# An antibody Fv against a Herpetosiphon flavodoxin-like protein

The target is a flavodoxin-like domain-containing protein from Herpetosiphon, possibly a single domain of it: MIAVYHLNAGSTGIEVRILAEAIRSARNLTWAATPAHADIFVLTGPIPLLLRPALMNVWRDFIVDRAPLIALGRASIDGHPFGRGGLAELPEIQVAAKIDGDPPTVTAIQAGIVQALNARTAKH

The starting Fv, numbered sequentially along each chain (H: marks heavy, L: light, and target residues have no prefix): VH: QVQLKQSGPGLVQPGGSLSITCTVSGFSLTDYDVHWVRQSPGKGLEWLGVIFKTGITDYNTPFTSRLSINKDNSKSQVFFKMNSLQSNDTAIYYCARNGDGDEKYIAYWGQGTLVTVSA VL: DIQMTQSPVILSVSPGERVSFSCRASQSIDDSLHWYQQRTNGSPRLLIKYATELESGIPSRFSGSGSGTDFTLSINSVESEDIADYYCQQMFILPRTFGAGTKLELK

Folding the sequences together gives this model.
């Protein structure tokens, strides 16, 4: 089983529900109970300023050099539609895959997870 | 007594639209996903898409621009609509349900609907 | 997309013979391989789920084996009612995909 941890950085809409279907509909995917148990991280939302310190702590403590991170949806990539925000303002954070769409499809999410896992190198 | 019963066969003109109603019994559409699969001489069995128990849909890439799946949980009906049919869309179309408890296999199939696209 | 390759295209056997159907996935799908039987004018019928688990009501002469990329359906003593097309299908990931099928016929 591949444990997925959802980093919700301000998304409450349809893309959160679509992510849930992508996890449920895949044979080998499940939710991680904690960031420490995650095999892969999925970020949604525009990353409001108040959430940035918590995101940076998770990145440094659990993700960097340990697990792939996927950016899901345009908001998490560049802060759309606000003209700023998202990972574009956090250059230290590097993603293994970006899943575009408004909203992204269940198929695209699963494809992005496979891509990110295939790009994973021997960190253990 | 799980059953999926499909509306009858269709003859469609090139460029026309296809509508199939899948009426289910023996289970609730709020508890199961419904898949659509077609079978043609050229492509064999081909997965077209799904409507999940939550109402979210997902379509196979070649069909995303012309396929729409909807449902009415209270009527136990799933509605399949495909636009812009051409001769290579001639096929038997099936609705189908997954196994119990979110199992990742198709357990029950409708009887199929033959759709012929004539020139 | 995951490609499912079935072989052979046609199997011709006599009643009572053992027969095996091959299905190969283009990447690992763990155990998420399912086998279906389709008789003439019928809908597909689930035979084997998760590569090896016999569906309720399916005769014990049917069995499945394999994991990862290489899978086999076997009938240990073919009966006339087994004349059908046989399909493998993966549900490991979307989109769901089927093999092209193997036709079983009697000599």
């Amino acid at each position: 089983m591949i444990a997925v941890y959802h980093l919700n950085a301000g998304s409450t809409g349809i893309e959160v529900r679509i992510l849930a279907e992508a996890i449920r509909s895949a044979r080998n995917l499940t939710w991680a109970a904690t960031p420490a148990h995650a095999d892969i991280f999925v970020l949604t939302g525009p990353i409001p300023l108040l959430l940035r310190p918590a995101l940076m702590n998770v990145w440094r403590d659990f993700i960097v050099d340990r697990a792939p991170l996927i950016a899901l949806g345009r908001a998490s990539i560049d802060g759309h539609p606000f003209g700023r925000g998202g990972l574009a303002e956090l250059p230290e954070i590097q993603v293994a895959a970006k899943i575009d769409g408004d909203p992204p499809t269940v198929t695209a999410i699963q494809a992005g997870i496979v891509q990110a896992l295939n790009a994973r190198t021997a960190k253990h | 007594q799980v059953q999926l019963k499909q509306s009858g066969p269709g003859l469609v003109q090139p460029g026309g639209s296809l509508s199939i109603t899948c009426t289910v019994s023996g289970f609730s559409l709020t508890d199961y996903d419904v898949h659509w699969v077609r079978q043609s001489p050229g492509k064999g069995l081909e997965w077209l898409g799904v409507i999940f128990k939550t109402g979210i849909t997902d379509y196979n890439t070649p069909f995303t621009s012309r396929l729409s799946i909807n449902k009415d949980n209270s009527k136990s009906q799933v509605f399949f609509k495909m636009n812009s049919l051409q001769s290579n869309d001639t096929a038997i179309y099936y609705c189908a349900r997954n196994g119990d408890g979110d199992e990742k296999y198709i357990a029950y199939w409708g009887q199929g609907t033959l759709v012929t696209v004539s020139a | 997309d995951i490609q499912m390759t079935q072989s052979p295209v046609i199997l011709s056997v006599s009643p009572g013979e053992r027969v095996s159907f091959s299905c190969r996935a283009s990447q690992s799908i763990d155990d998420s391989l399912h086998w279906y039987q389709q008789r003439t004018n019928g809908s597909p019928r689930l035979l084997i789920k998760y590569a090896t688990e016999l569906e309720s009501g399916i005769p014990s002469r049917f069995s499945g084996s394999g994991s990862g990329t290489d899978f086999t359906l076997s009938i240990n003593s073919v009966e006339s009612e087994d004349i059908a097309d046989y399909y493998c299908q993966q549900m490991f990931i979307l989109p769901r995909t089927f093999g092209a099928g193997t036709k079983l016929e009697l000599k």

Every structure here, and every rise, fall or lack of change in affinity, is a computed estimate rather than a measurement.

## Around R24 and E21

What happens if we reverse a charge in CDR-H3 with H:D102K? Predicted affinity decreases. The aspartate rests against the target's R24 and forms a salt bridge with it, while the lysine finds no steady partner. Backbone hydrogen bonds from H:K104 to R24 and from L:F92 to R27 also disappear. A positive charge seems poorly suited to this arginine-bearing surface, and we keep the starting design.

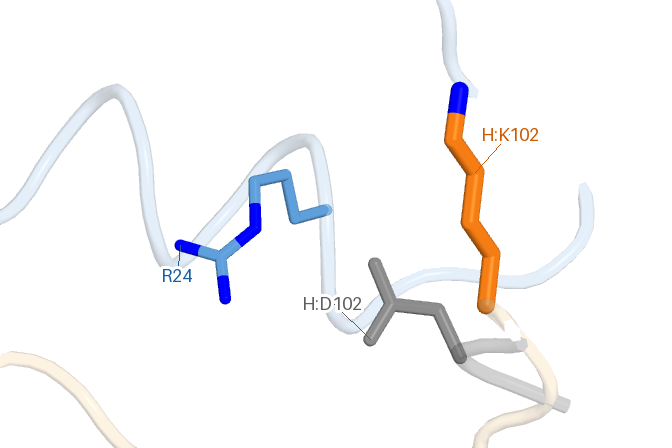
H:D102K beside R24, with the old side chain gray, the new one orange and the target's residues blue. Here and below, any dashes link polar atoms that lie close in one sampled model; only those that persist from model to model count as bonds in the text.

How about H:K53L/L:I93L, in CDR-H2 and CDR-L3? This round brings a large increase in predicted affinity, and both changes are kept. H:K53 holds its positive charge close to R24, whereas leucine lies against the same arginine without that repulsion. L:L93 touches Q110 just as isoleucine did. Relief of the repulsion is the likelier explanation, though neither change is tested alone.

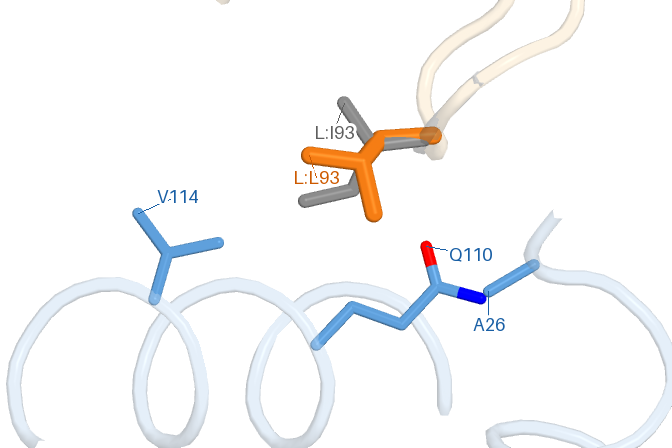
L:I93L with target residues A26, Q110 and V114.

Does removing one methyl group, with H:T54S, matter? Predicted affinity increases, making this the best design so far. Both residues offer a hydroxyl that hydrogen-bonds to E21 on the target's helix. The only new feature is that H:D33 sits near the like-charged E21, so the contacts do not explain the gain.

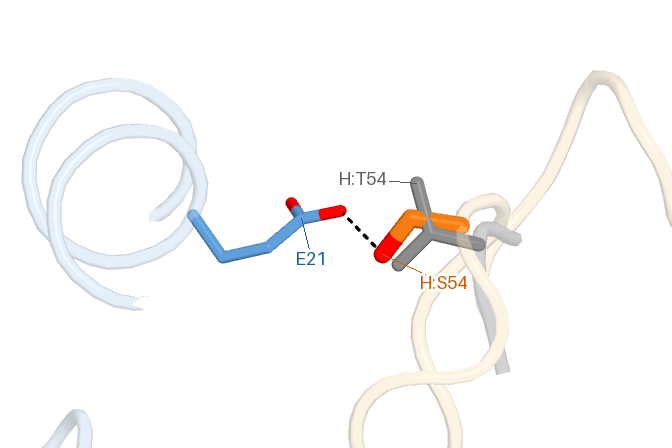
H:T54S next to E21.

## Anchors at E21, R27 and T107

What should we expect from H:S54I/H:D102G/L:D31G/L:L94F? Predicted affinity decreases sharply, and the model cannot place the antibody with confidence. The changes remove the hydroxyl facing E21 and the acids that pair with R24 and R27. They also put a bulky ring where L:L94 fits against V106, T107 and Q110. Any of these could hurt, and we cannot separate them.

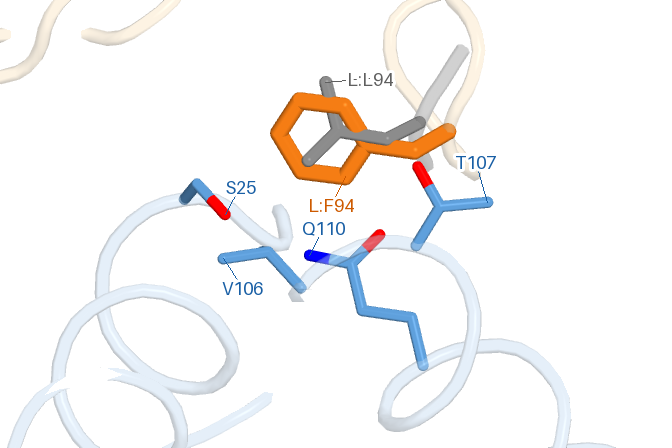
L:L94F, laid onto the earlier design's pose, with S25, V106, T107 and Q110.

Can smaller hydrophobic residues do the same work in H:L53V/L:F92L? The result is a large decrease in predicted affinity. L:L92 preserves the backbone hydrogen bond to R27 and the packing against R27 and N28. Around R24, however, the shorter H:V53 loses contact, H:D102 loses its salt bridge, and the positive H:K104 moves close. That points to the R24 site, without clearing the light-chain change.

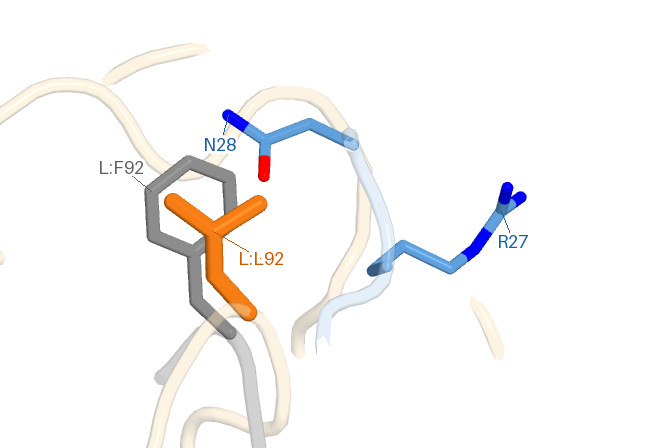
L:F92L against R27 and N28.

Suppose we replace two acids, with H:D58L/H:D102A? Predicted affinity decreases steeply, and no reliable binding pose emerges. H:D58 hydrogen-bonds to the backbone of V106 and T107 and to the T107 side chain, which a leucine side chain cannot do. Alanine likewise cannot form a salt bridge with R24. Both losses probably count.

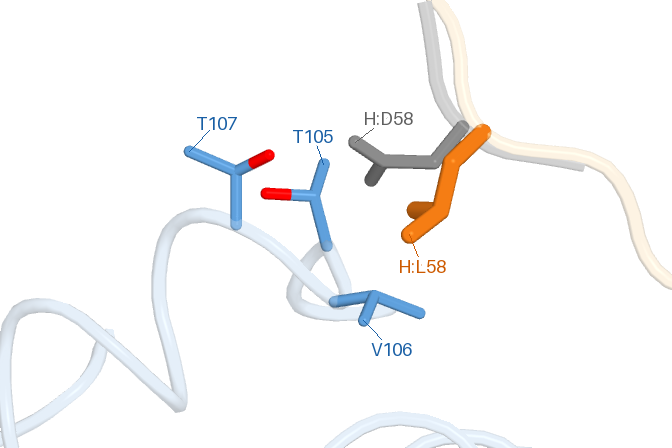
H:D58L, laid onto the earlier design's pose, near T105, V106 and T107.

Where does a more polar surface, H:S54N/H:I56N/L:F92N/L:L94T, take us? To a large decrease in predicted affinity, with the antibody's position uncertain. Besides altering the partner of E21, these changes strip hydrophobic surface from three contacts: H:I56 against I14, R17, I18 and E21, L:F92 against R27 and N28, and L:L94 against V106, T107 and Q110. Small polar side chains plausibly cover these patches less well.

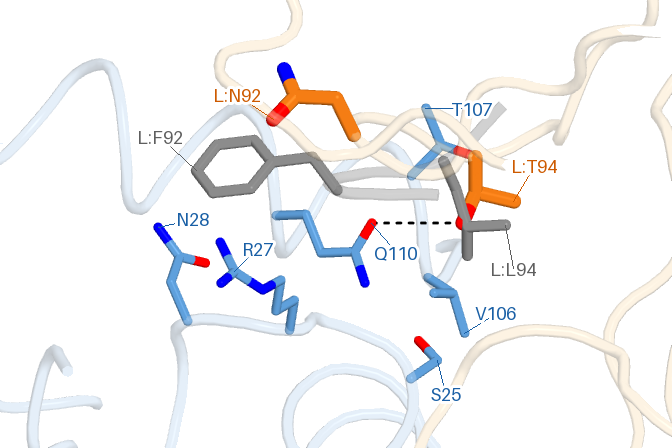
L:L94T/L:F92N with S25, R27, N28, V106, T107 and Q110.

## CDR-H3 and CDR-L3

What follows from H:E103P/H:K104L/L:S32A/L:L94Q? Predicted affinity increases, and all four changes join the best design so far. H:E103 has no steady contact, but proline settles against R24. H:L104 gives up the lysine's hydrogen bond to the R24 backbone and covers A26 as well as S25 and R27, removing a positive charge between two arginines.

L:A32 still touches R27, and L:Q94 keeps the contacts with T107 and Q110 while letting go of V106. Elsewhere, H:D102 stops packing against R24 and H:D58 loses its hydrogen bond to V106. Broader, uncharged packing by CDR-H3 may drive the gain, but the credit belongs to the group.

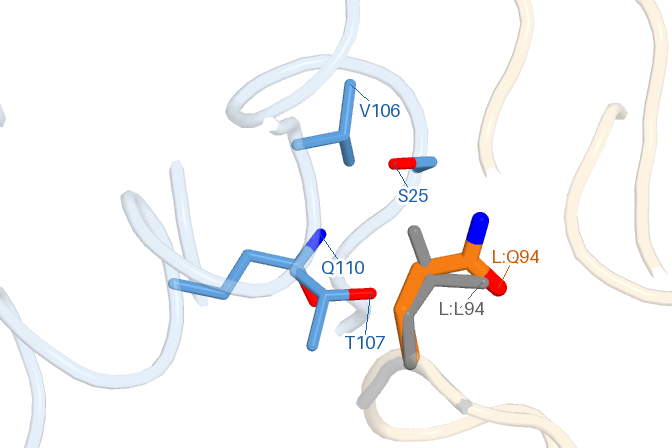
L:L94Q with S25, V106, T107 and Q110.

And the neighboring change L:P95I, on its own? Predicted affinity shows a large decrease. Proline only grazes T107, and isoleucine makes fuller contact there. Yet across the interface H:F52 loses S25, and H:I56 loses I14 and E21. Proline may hold CDR-L3 in a shape that seats the whole Fv, so a local contact can carry a distant cost.

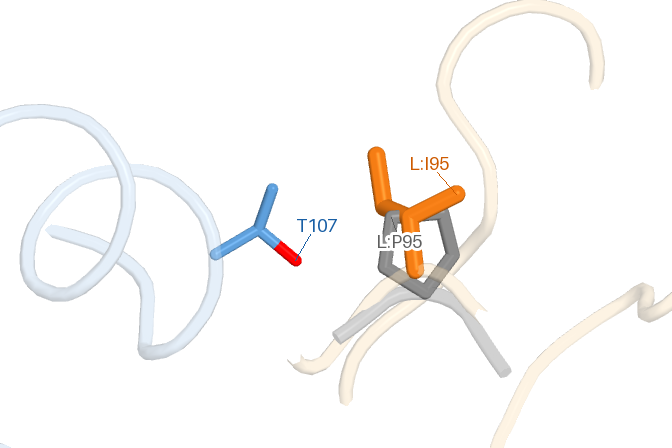
L:P95I beside T107.

## CDR-H2 and the surrounding loops

How does H:F52L/H:S54F/L:F92L/L:Q94L fare? Predicted affinity decreases greatly, leaving no trustworthy pose. We lose the H:F52 ring against E21, S25 and V106, the L:F92 ring against R27 and N28, and the serine hydroxyl at E21. Leucine at L:94 served in earlier designs, so it is a weaker suspect than a bulky ring at H:54.

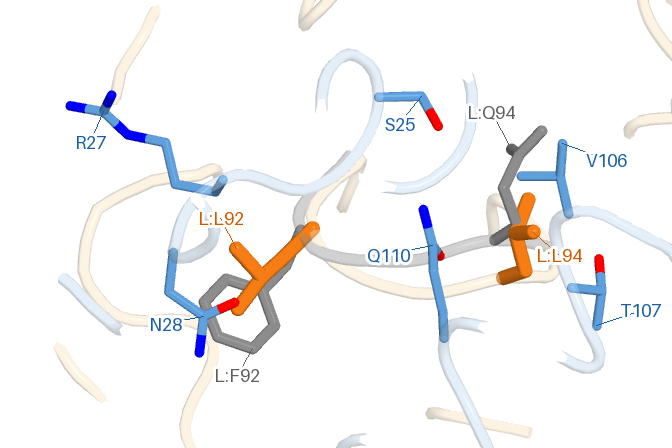
L:F92L/L:Q94L, laid onto the earlier design's pose, with S25, R27, N28, V106, T107 and Q110.

What about H:S54Y/H:G101L/H:L104N/L:Q94L? Here predicted affinity decreases. Tyrosine barely reaches R17 and E21, where serine makes hydrogen bonds to both, through its backbone in the case of R17. H:N104 only brushes the stretch from R24 to R27, and H:101 has no steady contact as either residue. L:L94 regains V106, but apparently not enough to offset the losses.

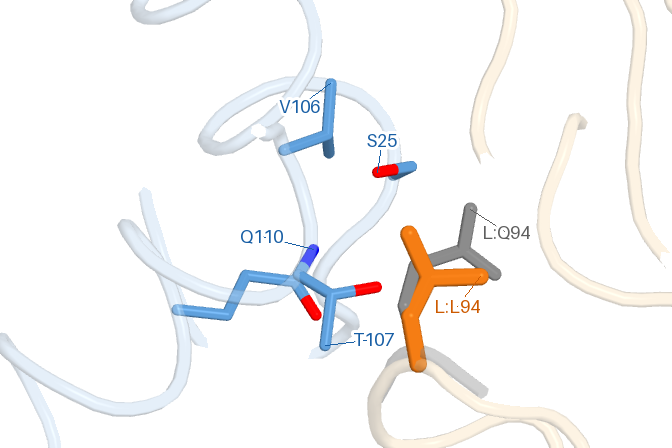
L:Q94L with S25, V106, T107 and Q110.

Will H:F52W/H:L53F/H:I56V/L:L93D suit the target's helices? A large decrease in predicted affinity follows, and the docking becomes uncertain. Two larger rings must fit beside E21, R24 and S25, valine offers less surface to I14 and I18, and an acid replaces the leucine against Q110. Crowding and lost packing are both plausible causes.

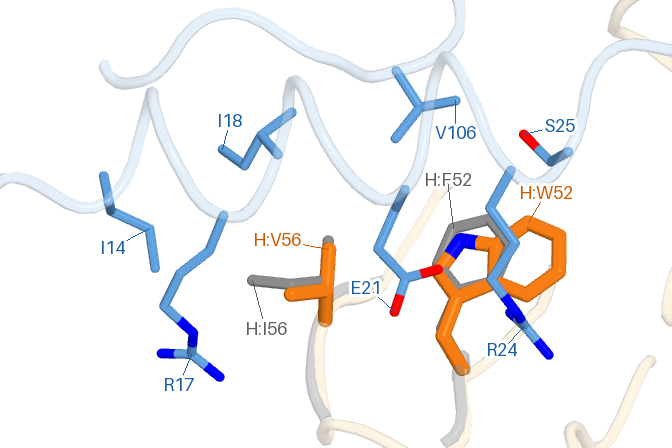
H:F52W/H:I56V, laid onto the earlier design's pose, with I14, R17, I18, E21, R24, S25 and V106.

What if CDR-H3 turns polar, with H:P103S/H:L104N? Predicted affinity decreases. Serine trades proline's packing on R24 for a hydrogen bond to its backbone, and asparagine again only skims the surface that leucine covers at S25, A26 and R27. The new bond appears to be worth less than the lost packing.

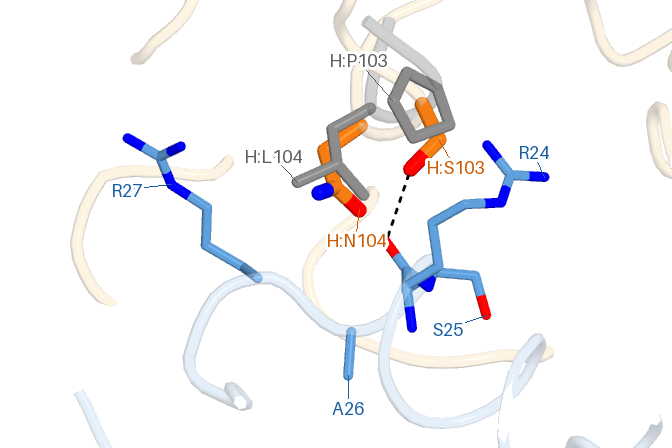
H:L104N/H:P103S along R24, S25, A26 and R27.

How much does a single ring contribute, judging by H:F52A? Predicted affinity stays about the same, and we keep the phenylalanine. Alanine still touches E21 but no longer S25 or V106. H:S54 also loses its hydrogen bond to E21, and L:Q94 its packing on T107 and Q110. The contacts do not explain why this costs so little, a reminder that a well-connected residue need not be essential.

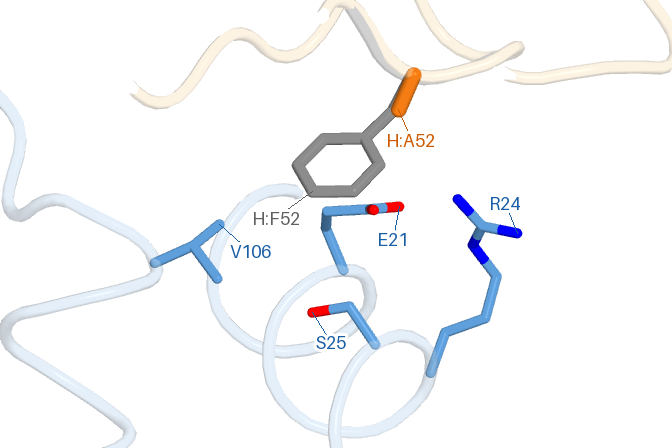
H:F52A with E21, R24, S25 and V106.

What comes of H:D33G/H:F52W/H:L104I/L:D31L? Predicted affinity decreases by a wide margin, with no dependable pose. H:D33 in CDR-H1 forms a salt bridge with R24, and L:D31 in CDR-L1 forms one with R27. Neither replacement can do so. Tryptophan may also crowd the helix, and isoleucine may fit S25 to R27 differently, so no single cause is established.

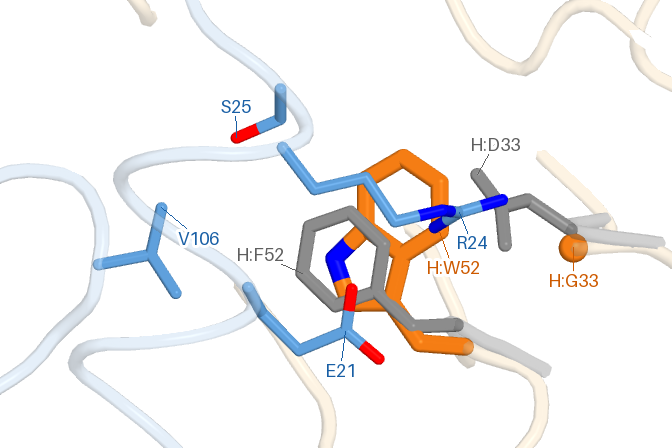
H:F52W/H:D33G, laid onto the earlier design's pose, with E21, R24, S25 and V106.

## The assembled interface

The best design overall carries H:K53L/H:T54S/H:E103P/H:K104L/L:S32A/L:I93L/L:L94Q. It has a confidently modelled interface and a large increase in predicted affinity over the start.

Its sequence is: VH: QVQLKQSGPGLVQPGGSLSITCTVSGFSLTDYDVHWVRQSPGKGLEWLGVIFLSGITDYNTPFTSRLSINKDNSKSQVFFKMNSLQSNDTAIYYCARNGDGDPLYIAYWGQGTLVTVSA VL: DIQMTQSPVILSVSPGERVSFSCRASQSIDDALHWYQQRTNGSPRLLIKYATELESGIPSRFSGSGSGTDFTLSINSVESEDIADYYCQQMFLQPRTFGAGTKLELK

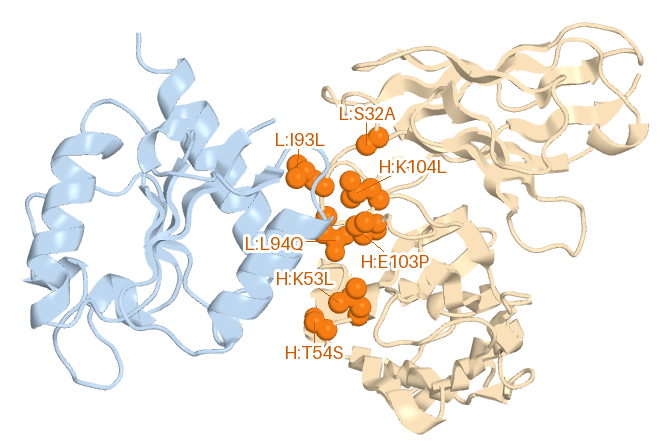
The whole final complex, with the target pale blue, the binder pale orange and the side chains that differ from the start as orange spheres.

What does this target want from a binder? Around R24 and R27, the predictions favor acids for the charges, at H:D33 and L:D31, and nonpolar packing alongside, from H:L53, H:P103, H:L104 and L:F92. Along the helix they favor a small hydroxyl at H:54 for E21 and isoleucine at H:56 for I14 and I18. At V106, T107 and Q110 they favor a hydrogen-bonding aspartate at H:58, leucine at L:93, and glutamine or leucine at L:94, supported by proline at L:95.

Much of this rests on grouped changes. The firmest evidence, from single changes, favors serine at H:54, proline at L:95 and aspartate over lysine at H:102, and shows that H:52 tolerates a smaller residue. The predictions argue against adding positive charge near R24, putting bulk at H:54, removing the acids, or swapping close hydrophobic packing for short polar side chains.